How does a small protein grip a surface that is part oil and part charge? This site on a TetR family transcriptional regulator from Bacillota mixes leucines, methionines and aromatic rings with lysines, arginines and acids. A binder has to cover the nonpolar parts without stranding the polar ones. Every structure and outcome described here is computed, and none is measured.

Target sequence: MTPKEVMDALEFTDEVCDQLILLTYRYIMDFYRKCRMDSKSMATIVVDKIKKMLQQTIVSIVLKEDNFHRTDRYRTEIISAMTGSAIYGATLHWLTVGENDRTDLLLNIVRPYVMNSLKLNGNNGYMDENNGCHSN

Starting 90-residue minibinder: MISLEMPEVKEVLKYLKKNEPDLKEIFEELVKNGENIDKDSEKIFKFQLKNLKEVKEELLKEGYSPDSPEIKEHMEYGVDLLIWILINGN

Co-folded model of the target and the binder:
């Protein structure tokens, strides 16, 4: 699955999740281990951009999936920022402890928490944003 | 500012024309529209272009052929990241 196919996805599936984790893995490999960043400003940019790219990608897909307004945009942006930062943090830690041949294990550990975070966002149709209707 | 006239972009387009022609059209269109990407995304894009070229050159010096799996994998990873950066350039 290419990054363009990820960005065009209509649903945040296990396959989309896995591709985002792998893109994050490759981003960290290319920028942290090879760049030997000569300035602290470039290092800050690298970290800020990967977190923003993850959030933007997740928001873009989740909002397409939610065309029937089951979640609000404000909540989606916060949950996507949290989820994107979690993907980044877990993947960076994984690379720090150095088990490069086990990306299948990284995916299997992280995917359920990402998918559950996004499922909880979709299930917030019972939020007390109005009259507290519990009759259904 | 990024453009199709950058030598490193031309090298990527030449590679994609030979190996991934559908992806070439996508990448070319994204670069054409890239004058609107933010400054940090531009810096990261240019850094990745330079890294893509330099690592390929190191692999060639180590004796890998241009058609080797090692060079193909490196180029595939690098182009995937370039596309992701451009798509998220705001």
């Amino acid at each position: 699955m290419t990054p363009k196919e990820v960005m065009d996805a209509l649903e945040f599936t296990d396959e989309v999740c896995d591709q985002l984790i792998l893109l994050t893995y490759r981003y960290i490999m290319d920028f942290y281990r090879k760049c030997r960043m000569d300035s602290k400003s470039m290092a800050t940019i690298v970290v800020d951009k990967i977190k923003k790219m993850l959030q933007q990608t997740i928001v873009s897909i989740v909002l397409k999936e939610d065309n029937f307004h089951r979640t609000d945009r404000y909540r989606t942006e916060i949950i996507s920022a949290m989820t994107g930062s979690a993907i980044y943090g877990a993947t960076l830690h994984w690379l720090t402890v150095g088990e490069n041949d086990r990306t299948d294990l990284l995916l299997n550990i992280v995917r359920p928490y990402v998918m559950n975070s996004l499922k909880l966002n979709g299930n917030n149709g019972y939020m007390d944003e109005n009259n507290g209707c519990h009759s259904n | 500012m990024i453009s199709l006239e950058m030598p490193e972009v031309k090298e990527v387009l030449k590679y994609l024309k030979k190996n991934e022609p559908d992806l070439k059209e996508i990448f070319e269109e994204l670069v054409k529209n890239g004058e609107n990407i933010d400054k940090d995304s531009e810096k990261i894009f240019k850094f990745q272009l330079k890294n893509l070229k330099e690592v390929k050159e190191e692999l060639l010096k180590e004796g890998y052929s241009p058609d080797s799996p090692e060079i193909k994998e490196h180029m595939e990873y690098g182009v995937d990241l370039l596309i992701w950066i451009l798509i998220n350039g705001n």

The binder begins by docking mainly through helices 3 and 4. On helix 3, I44 and F47 meet the target's F31, while on helix 4, W84 nestles among the target's L20, L23, I50, M53 and L54. Substitutions always refer to the binder, and each variant is built on the running best and compared with it.

## Variant 1

Q: What does D22K+N88L do to the starting design?

A: Predicted binding is much weaker. D22, on helix 2, has no lasting target contact, while N88, on helix 4, rests against the target's M53. The variant cannot be placed reliably, so its contacts offer no explanation.

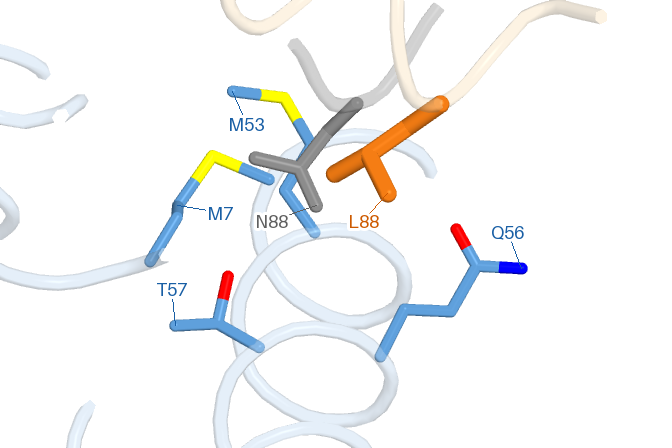
N88L near the target's M7, M53, Q56 and T57, with the old side chain gray, the new one orange and target residues blue. These views use one predicted model apiece and draw its polar contacts as dashes; the text follows the consensus of the predictions, so the two can differ.

## Variant 2

Q: How does Y77H+I87L+N88L fare, all on helix 4?

A: Predicted affinity decreases sharply. H77 adds a hydrogen bond to the target's R26, and L88 reaches its M7 and Q56. But L87 only grazes the target's K4 and M7, where I87 sits snugly, and the binder's W84 trades the target's I50 for Y27. The end of the helix may be seated less well.

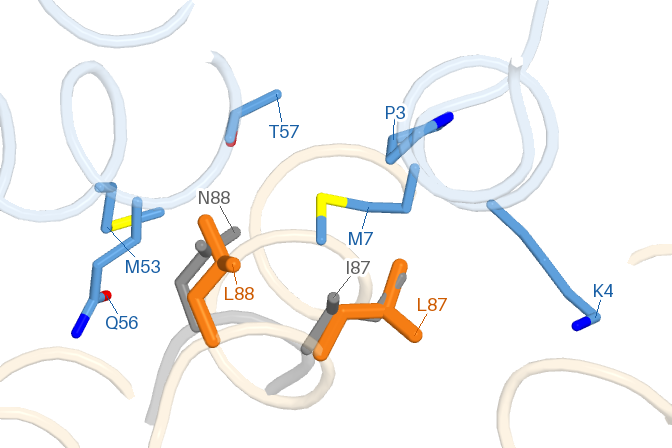
N88L and I87L beside the target's P3, K4, M7 and M53.

## Variant 3

Q: What follows from K43Q+I44M+L81M?

A: The set is expected to hurt. Position 43 stays marginal. Both residues at 44 touch the target's K49, but methionine leaves F31 and I45 for Y27, I50 and M53. M81 keeps the target's Y27 and loses R26. Flexible methionines may fill these spaces less firmly than branched side chains.

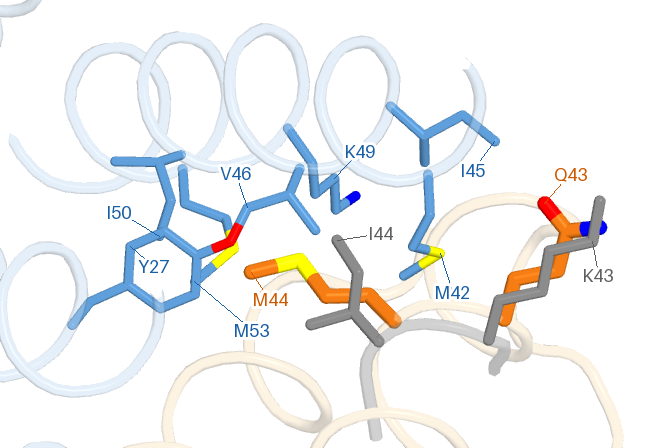
I44M and K43Q with the target's Y27, I45, K49 and M53.

## Variant 4

Q: What does N88L do alone?

A: It is computed to be highly unfavorable. Leucine looks like a natural partner for the target's M53, which N88 touches, yet no dependable pose emerges. This substitution is enough to cause a large predicted loss, perhaps because the spot suits a small polar amide.

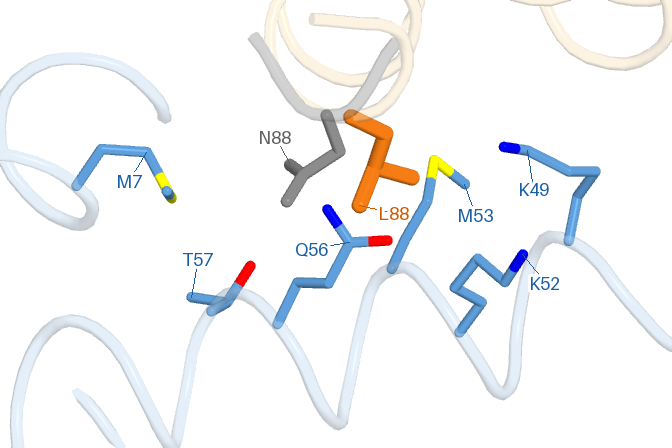
N88L, laid onto the earlier design's pose, near the target's K49, M53 and Q56.

## Variant 5

Q: And what about I44V+N88M?

A: Predicted binding is far weaker. The shorter V44 retains the target's K49 but exchanges F31 and I45 for Y27 and V46. M88 extends beyond the target's M53 to M7 and Q56. Touching more of the target evidently does not guarantee a better fit.

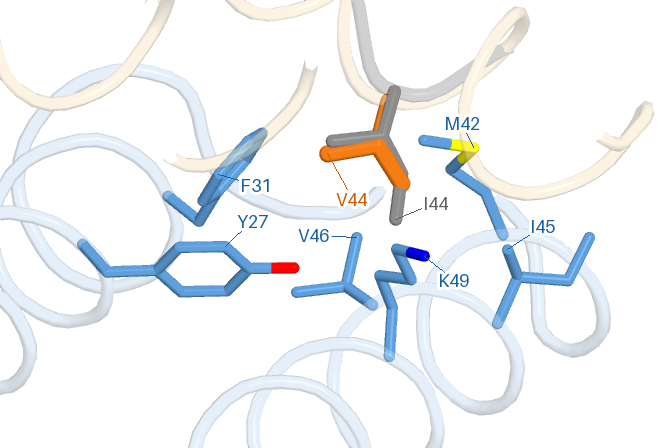
I44V among the target's Y27, F31, I45, V46 and K49.

## Variant 6

Q: What happens on helix 4 with H74R+Y77H?

A: Predicted affinity increases, and the variant becomes the running best. H74 makes no consistent contact, whereas the long, positive R74 forms a salt bridge with the target's D30, despite the like charge of its R33 nearby. H77 lies against the target's R26, as tyrosine does. On helix 3, E54 also pairs with the target's K34. The new charge pairs plausibly contribute, though neither substitution is tested alone.

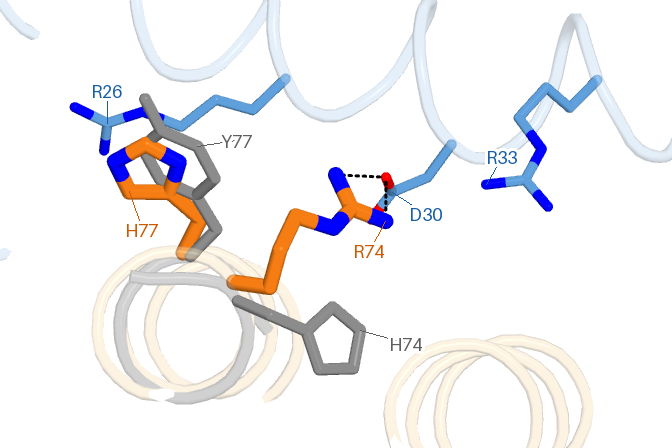
H74R and Y77H facing the target's R26, D30 and R33.

## Variant 7

Q: How does this running best respond to I44V+N88L?

A: The pair is computed to be unfavorable. V44 gives up the target's F31, I45 and V46, keeping K49 and gaining Y27. L88 adds the target's M7 but lacks the hydrogen bond that N88 now makes with K49 through the backbone. Either change could be responsible.

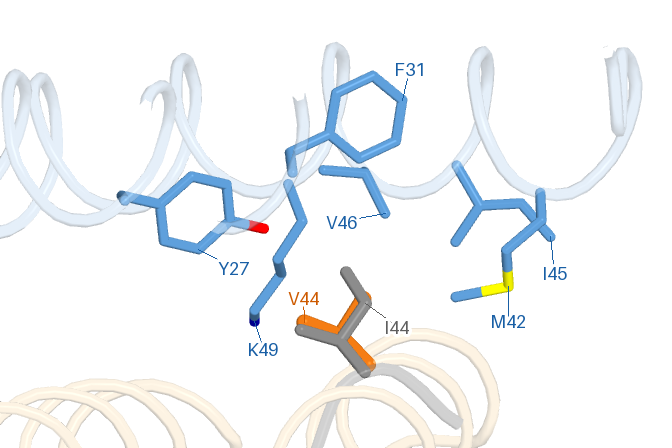
I44V with the target's Y27, F31, V46 and K49.

## Variant 8

Q: What is the effect of D22K+Q48F+V55G?

A: The combination is expected to help, and all of it is carried forward. On helix 3, Q48 hydrogen-bonds to the target's D30. F48 loses that bond but lies against the target's Y27, D30 and F31, and a ring among aromatic rings is a plausible source of the gain. Neither K22 nor G55 holds a contact, though the binder's E58 gains a salt bridge to the target's K34.

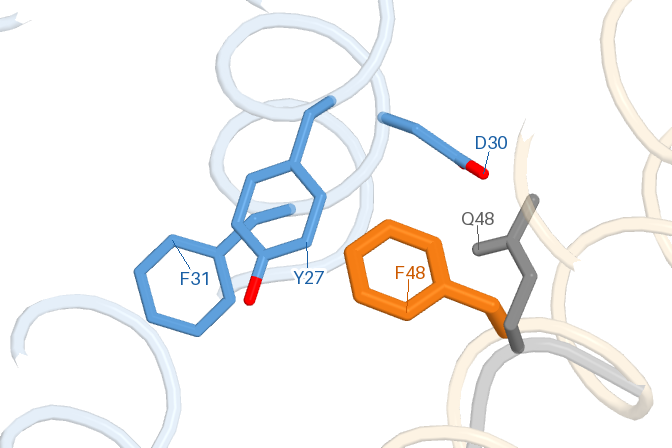
Q48F next to the target's Y27, D30 and F31.

## Variant 9

Q: Where does D40G+I44L+N88I lead?

A: Predicted affinity drops steeply. In the running best, D40 and I44 both lean on the target's I45, and N88 on its M53. The variant has no trustworthy pose, so the cause is unclear, although glycine does remove a contacting side chain and tends to loosen helices.

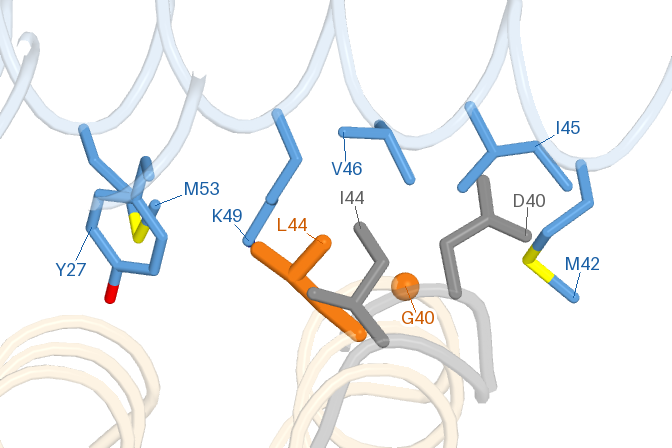
I44L and D40G near the target's I45, V46 and K49.

## Variant 10

Q: What comes of D80T+N88F?

A: Predicted binding is weaker. T80 touches the target's P3 just as D80 does. F88 spreads from the target's M53 to M7, Q56, T57 and S60, but the backbone hydrogen bond with K49 disappears. The binder's I83 and I87 also lose the target's P3 and K4, respectively, suggesting that the bulky ring displaces helix 4.

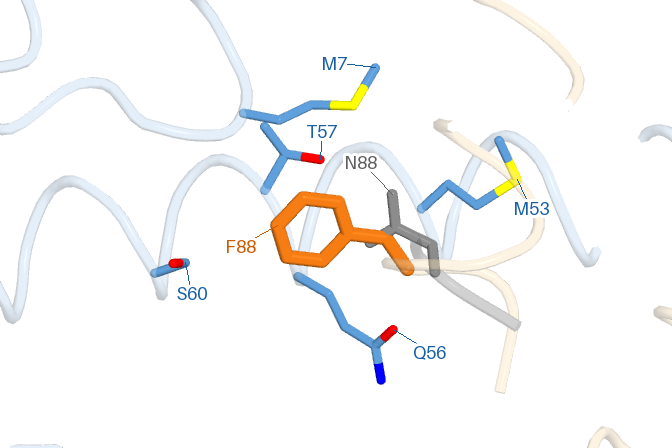
N88F against the target's M7, M53, Q56, T57 and S60.

## Variant 11

Q: What does L23R change on helix 2?

A: It is computed to be favorable and joins the running best. Leucine only brushes the target's T2, while arginine settles against it. A long side chain with a charged tip may suit this polar edge better. The binder's R74 also no longer sits close to the target's R33, which may ease repulsion.

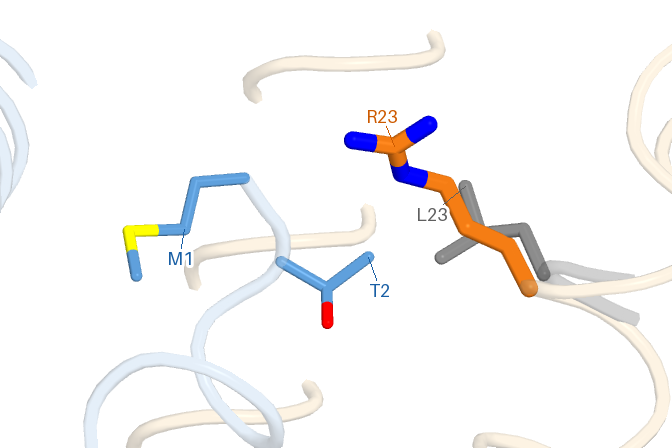
L23R by the target's M1 and T2.

## Variant 12

Q: What if F48Q+R74H restores the starting residues at those positions?

A: Predicted affinity decreases. Q48 regains its hydrogen bond to the target's D30 and touches F31, but loses Y27. H74 cannot maintain arginine's salt bridge to D30. This supports the value of F48 and R74 together without separating them.

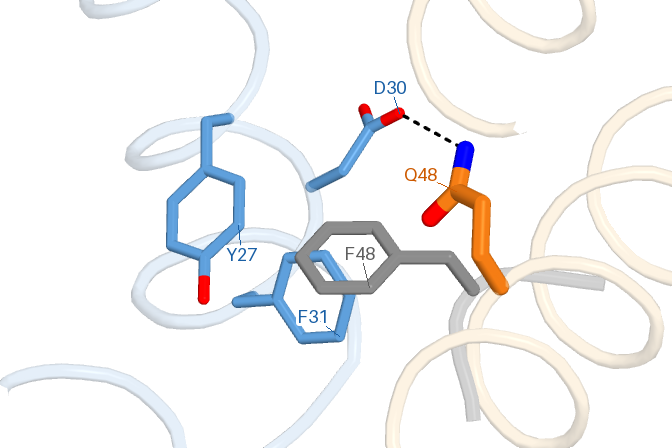
F48Q alongside the target's Y27, D30 and F31.

## Variant 13

Q: How does helix 3 take S41N+K50E+G55L?

A: These substitutions are expected to hurt. N41 preserves serine's hydrogen bond to the target's K49, E50 just skims its K34, and L55 reaches its R33. Meanwhile, the binder's E58 and R74 lose their salt bridges to the target's K34 and D30, which may outweigh the added contact.

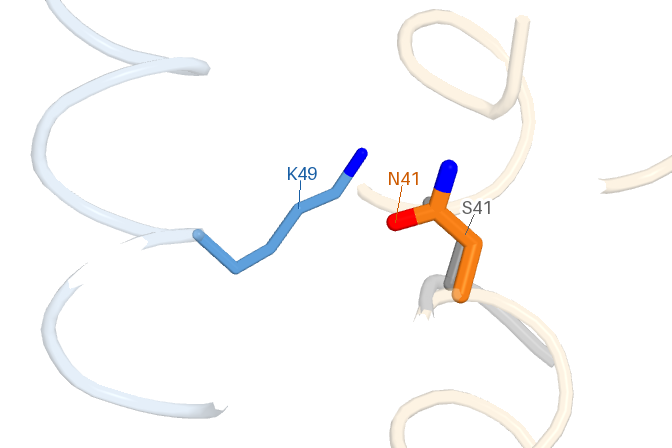
S41N and the target's K49.

## Variant 14

Q: What results from Y15F+N51K+N88F?

A: Predicted binding is much weaker. Position 15 stays out of the interface. N51 hydrogen-bonds to the target's D30, whereas K51 turns to its C35 and the backbone of K34. F88 again covers more surface than asparagine, this time keeping the backbone bond with the target's K49, so loss of that bond cannot explain every setback involving position 88.

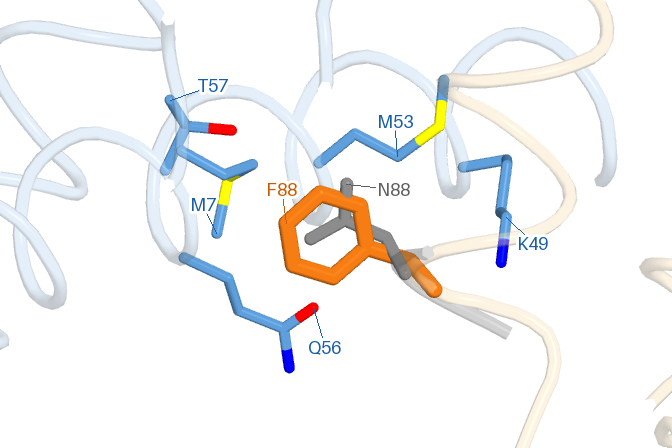
N88F near the target's M7, K49, M53, Q56 and T57.

## Variant 15

Q: What does R23W+F47W+N90E bring?

A: The set is computed to be strongly unfavorable. W23 loses the target's T2, W47 keeps its F31 but swaps M42 for C35, and E90 loses a faint contact with its Q56. The binder shifts, breaking the salt bridges from E58 and R74. Tryptophan may be too large at 47, though it is not tested alone.

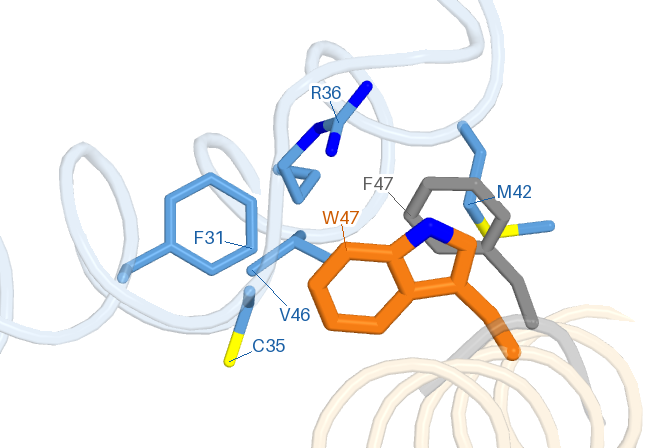
F47W with the target's F31, C35 and M42, the old binder laid onto the new pose.

## Variant 16

Q: And F47Y by itself?

A: Predicted affinity is essentially unchanged, and the running best keeps F47. Tyrosine preserves contact with the target's F31 and M42 and adds C35, while the binder's N88 gains a hydrogen bond to the target's Q56. The ring appears to do the work at 47, with the hydroxyl merely tolerated.

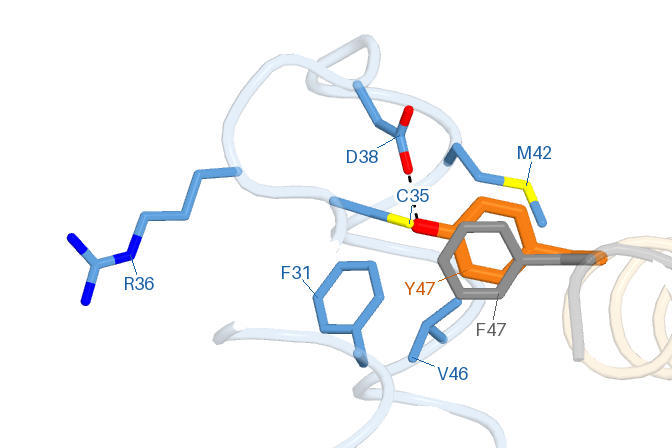
F47Y beside the target's F31, C35 and M42.

## Variant 17

Q: How does R23N+I44H compare?

A: The pair is expected to hurt. The shorter N23 hardly reaches the target's T2. H44 hydrogen-bonds to the target's Y27 and touches K49 and M53, but leaves I45 and V46. A polar ring is probably a poor replacement for isoleucine against these nonpolar residues.

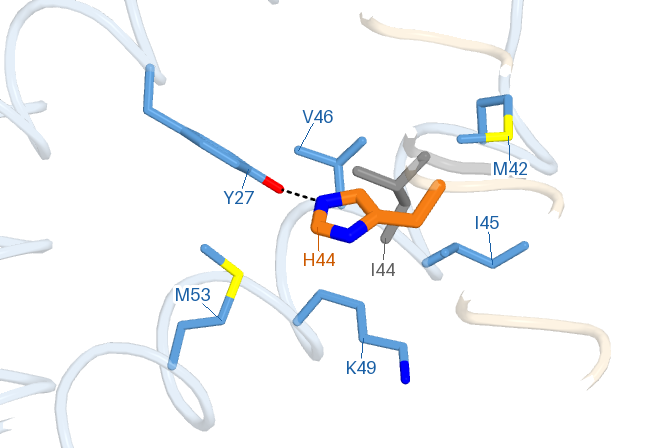
I44H among the target's Y27, I45, V46, K49 and M53.

## Variant 18

Q: What happens with K22V+L81Y?

A: Predicted affinity decreases greatly. K22 now forms a salt bridge with the target's E5, which valine cannot make. Y81 keeps leucine's contacts with the target's R26 and Y27 and adds a hydrogen bond to D30, but the binder's E58 loses its bridge to the target's K34. Lost charge pairs, or crowding by the ring, may be responsible.

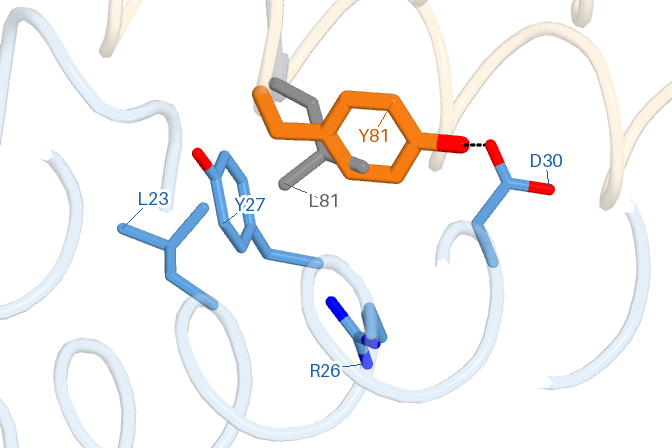
L81Y facing the target's R26, Y27 and D30.

## Variant 19

Q: What does N51Y do on helix 3?

A: It is computed to be unfavorable. Tyrosine still touches the target's D30 and K34, but its hydrogen bond goes to R33 instead of D30. The salt bridges from the binder's E58 and R74 both vanish, suggesting that the large ring disrupts a polar network that asparagine fits.

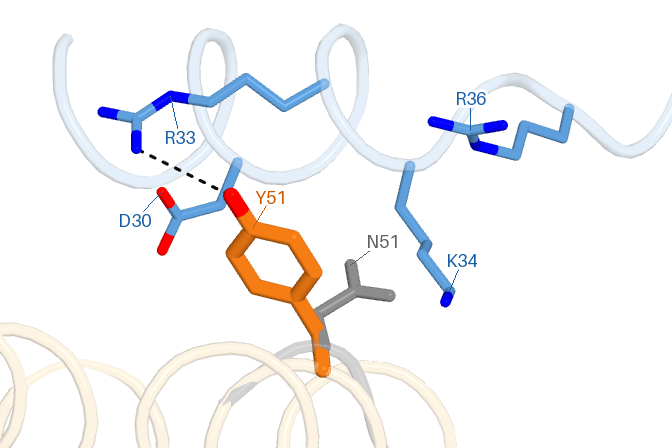
N51Y with the target's D30, R33 and K34.

## What this target wants

The best design overall is variant 11, carrying D22K+L23R+Q48F+V55G+H74R+Y77H. Its modelled interface is confident, and its predicted binding is far stronger than that of the starting design.

Final sequence: MISLEMPEVKEVLKYLKKNEPKRKEIFEELVKNGENIDKDSEKIFKFFLKNLKEGKEELLKEGYSPDSPEIKERMEHGVDLLIWILINGN

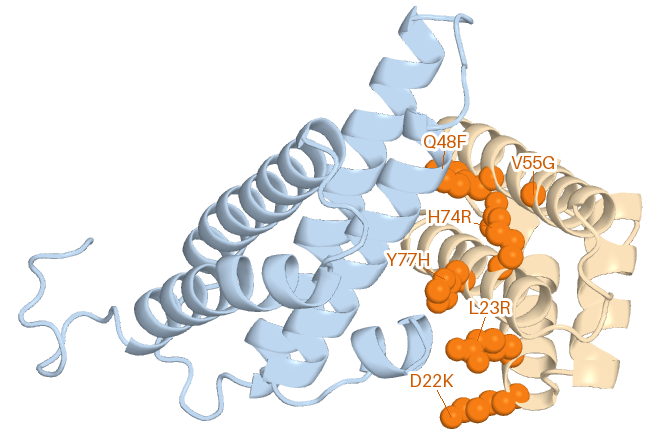
The final complex, with the target pale blue, the binder pale orange and side chains that differ from the start as orange spheres.

The predictions favor a nonpolar center on helices 3 and 4. The binder's W84, never substituted, fills the target's L20, L23, I50, M53 and L54 patch and hydrogen-bonds to T57. Around it, they favor branched side chains at I44, L81 and I87, although replacements there always come with other changes. Position 47 accepts phenylalanine or tyrosine against the target's F31 and M42, and phenylalanine at 48 suits its Y27.

At the rim, the predictions favor polar and charged partners. The binder's R74 and compact N51 engage the target's D30, E58 pairs with its K34, K22 pairs with its E5, and the long R23 reaches its T2.

They disfavor bulk at 51, changes that break the rim's salt bridges, and nonpolar replacements for N88. Every variant with leucine, isoleucine, methionine or phenylalanine at 88 has weaker predicted binding, even when it touches more of the target.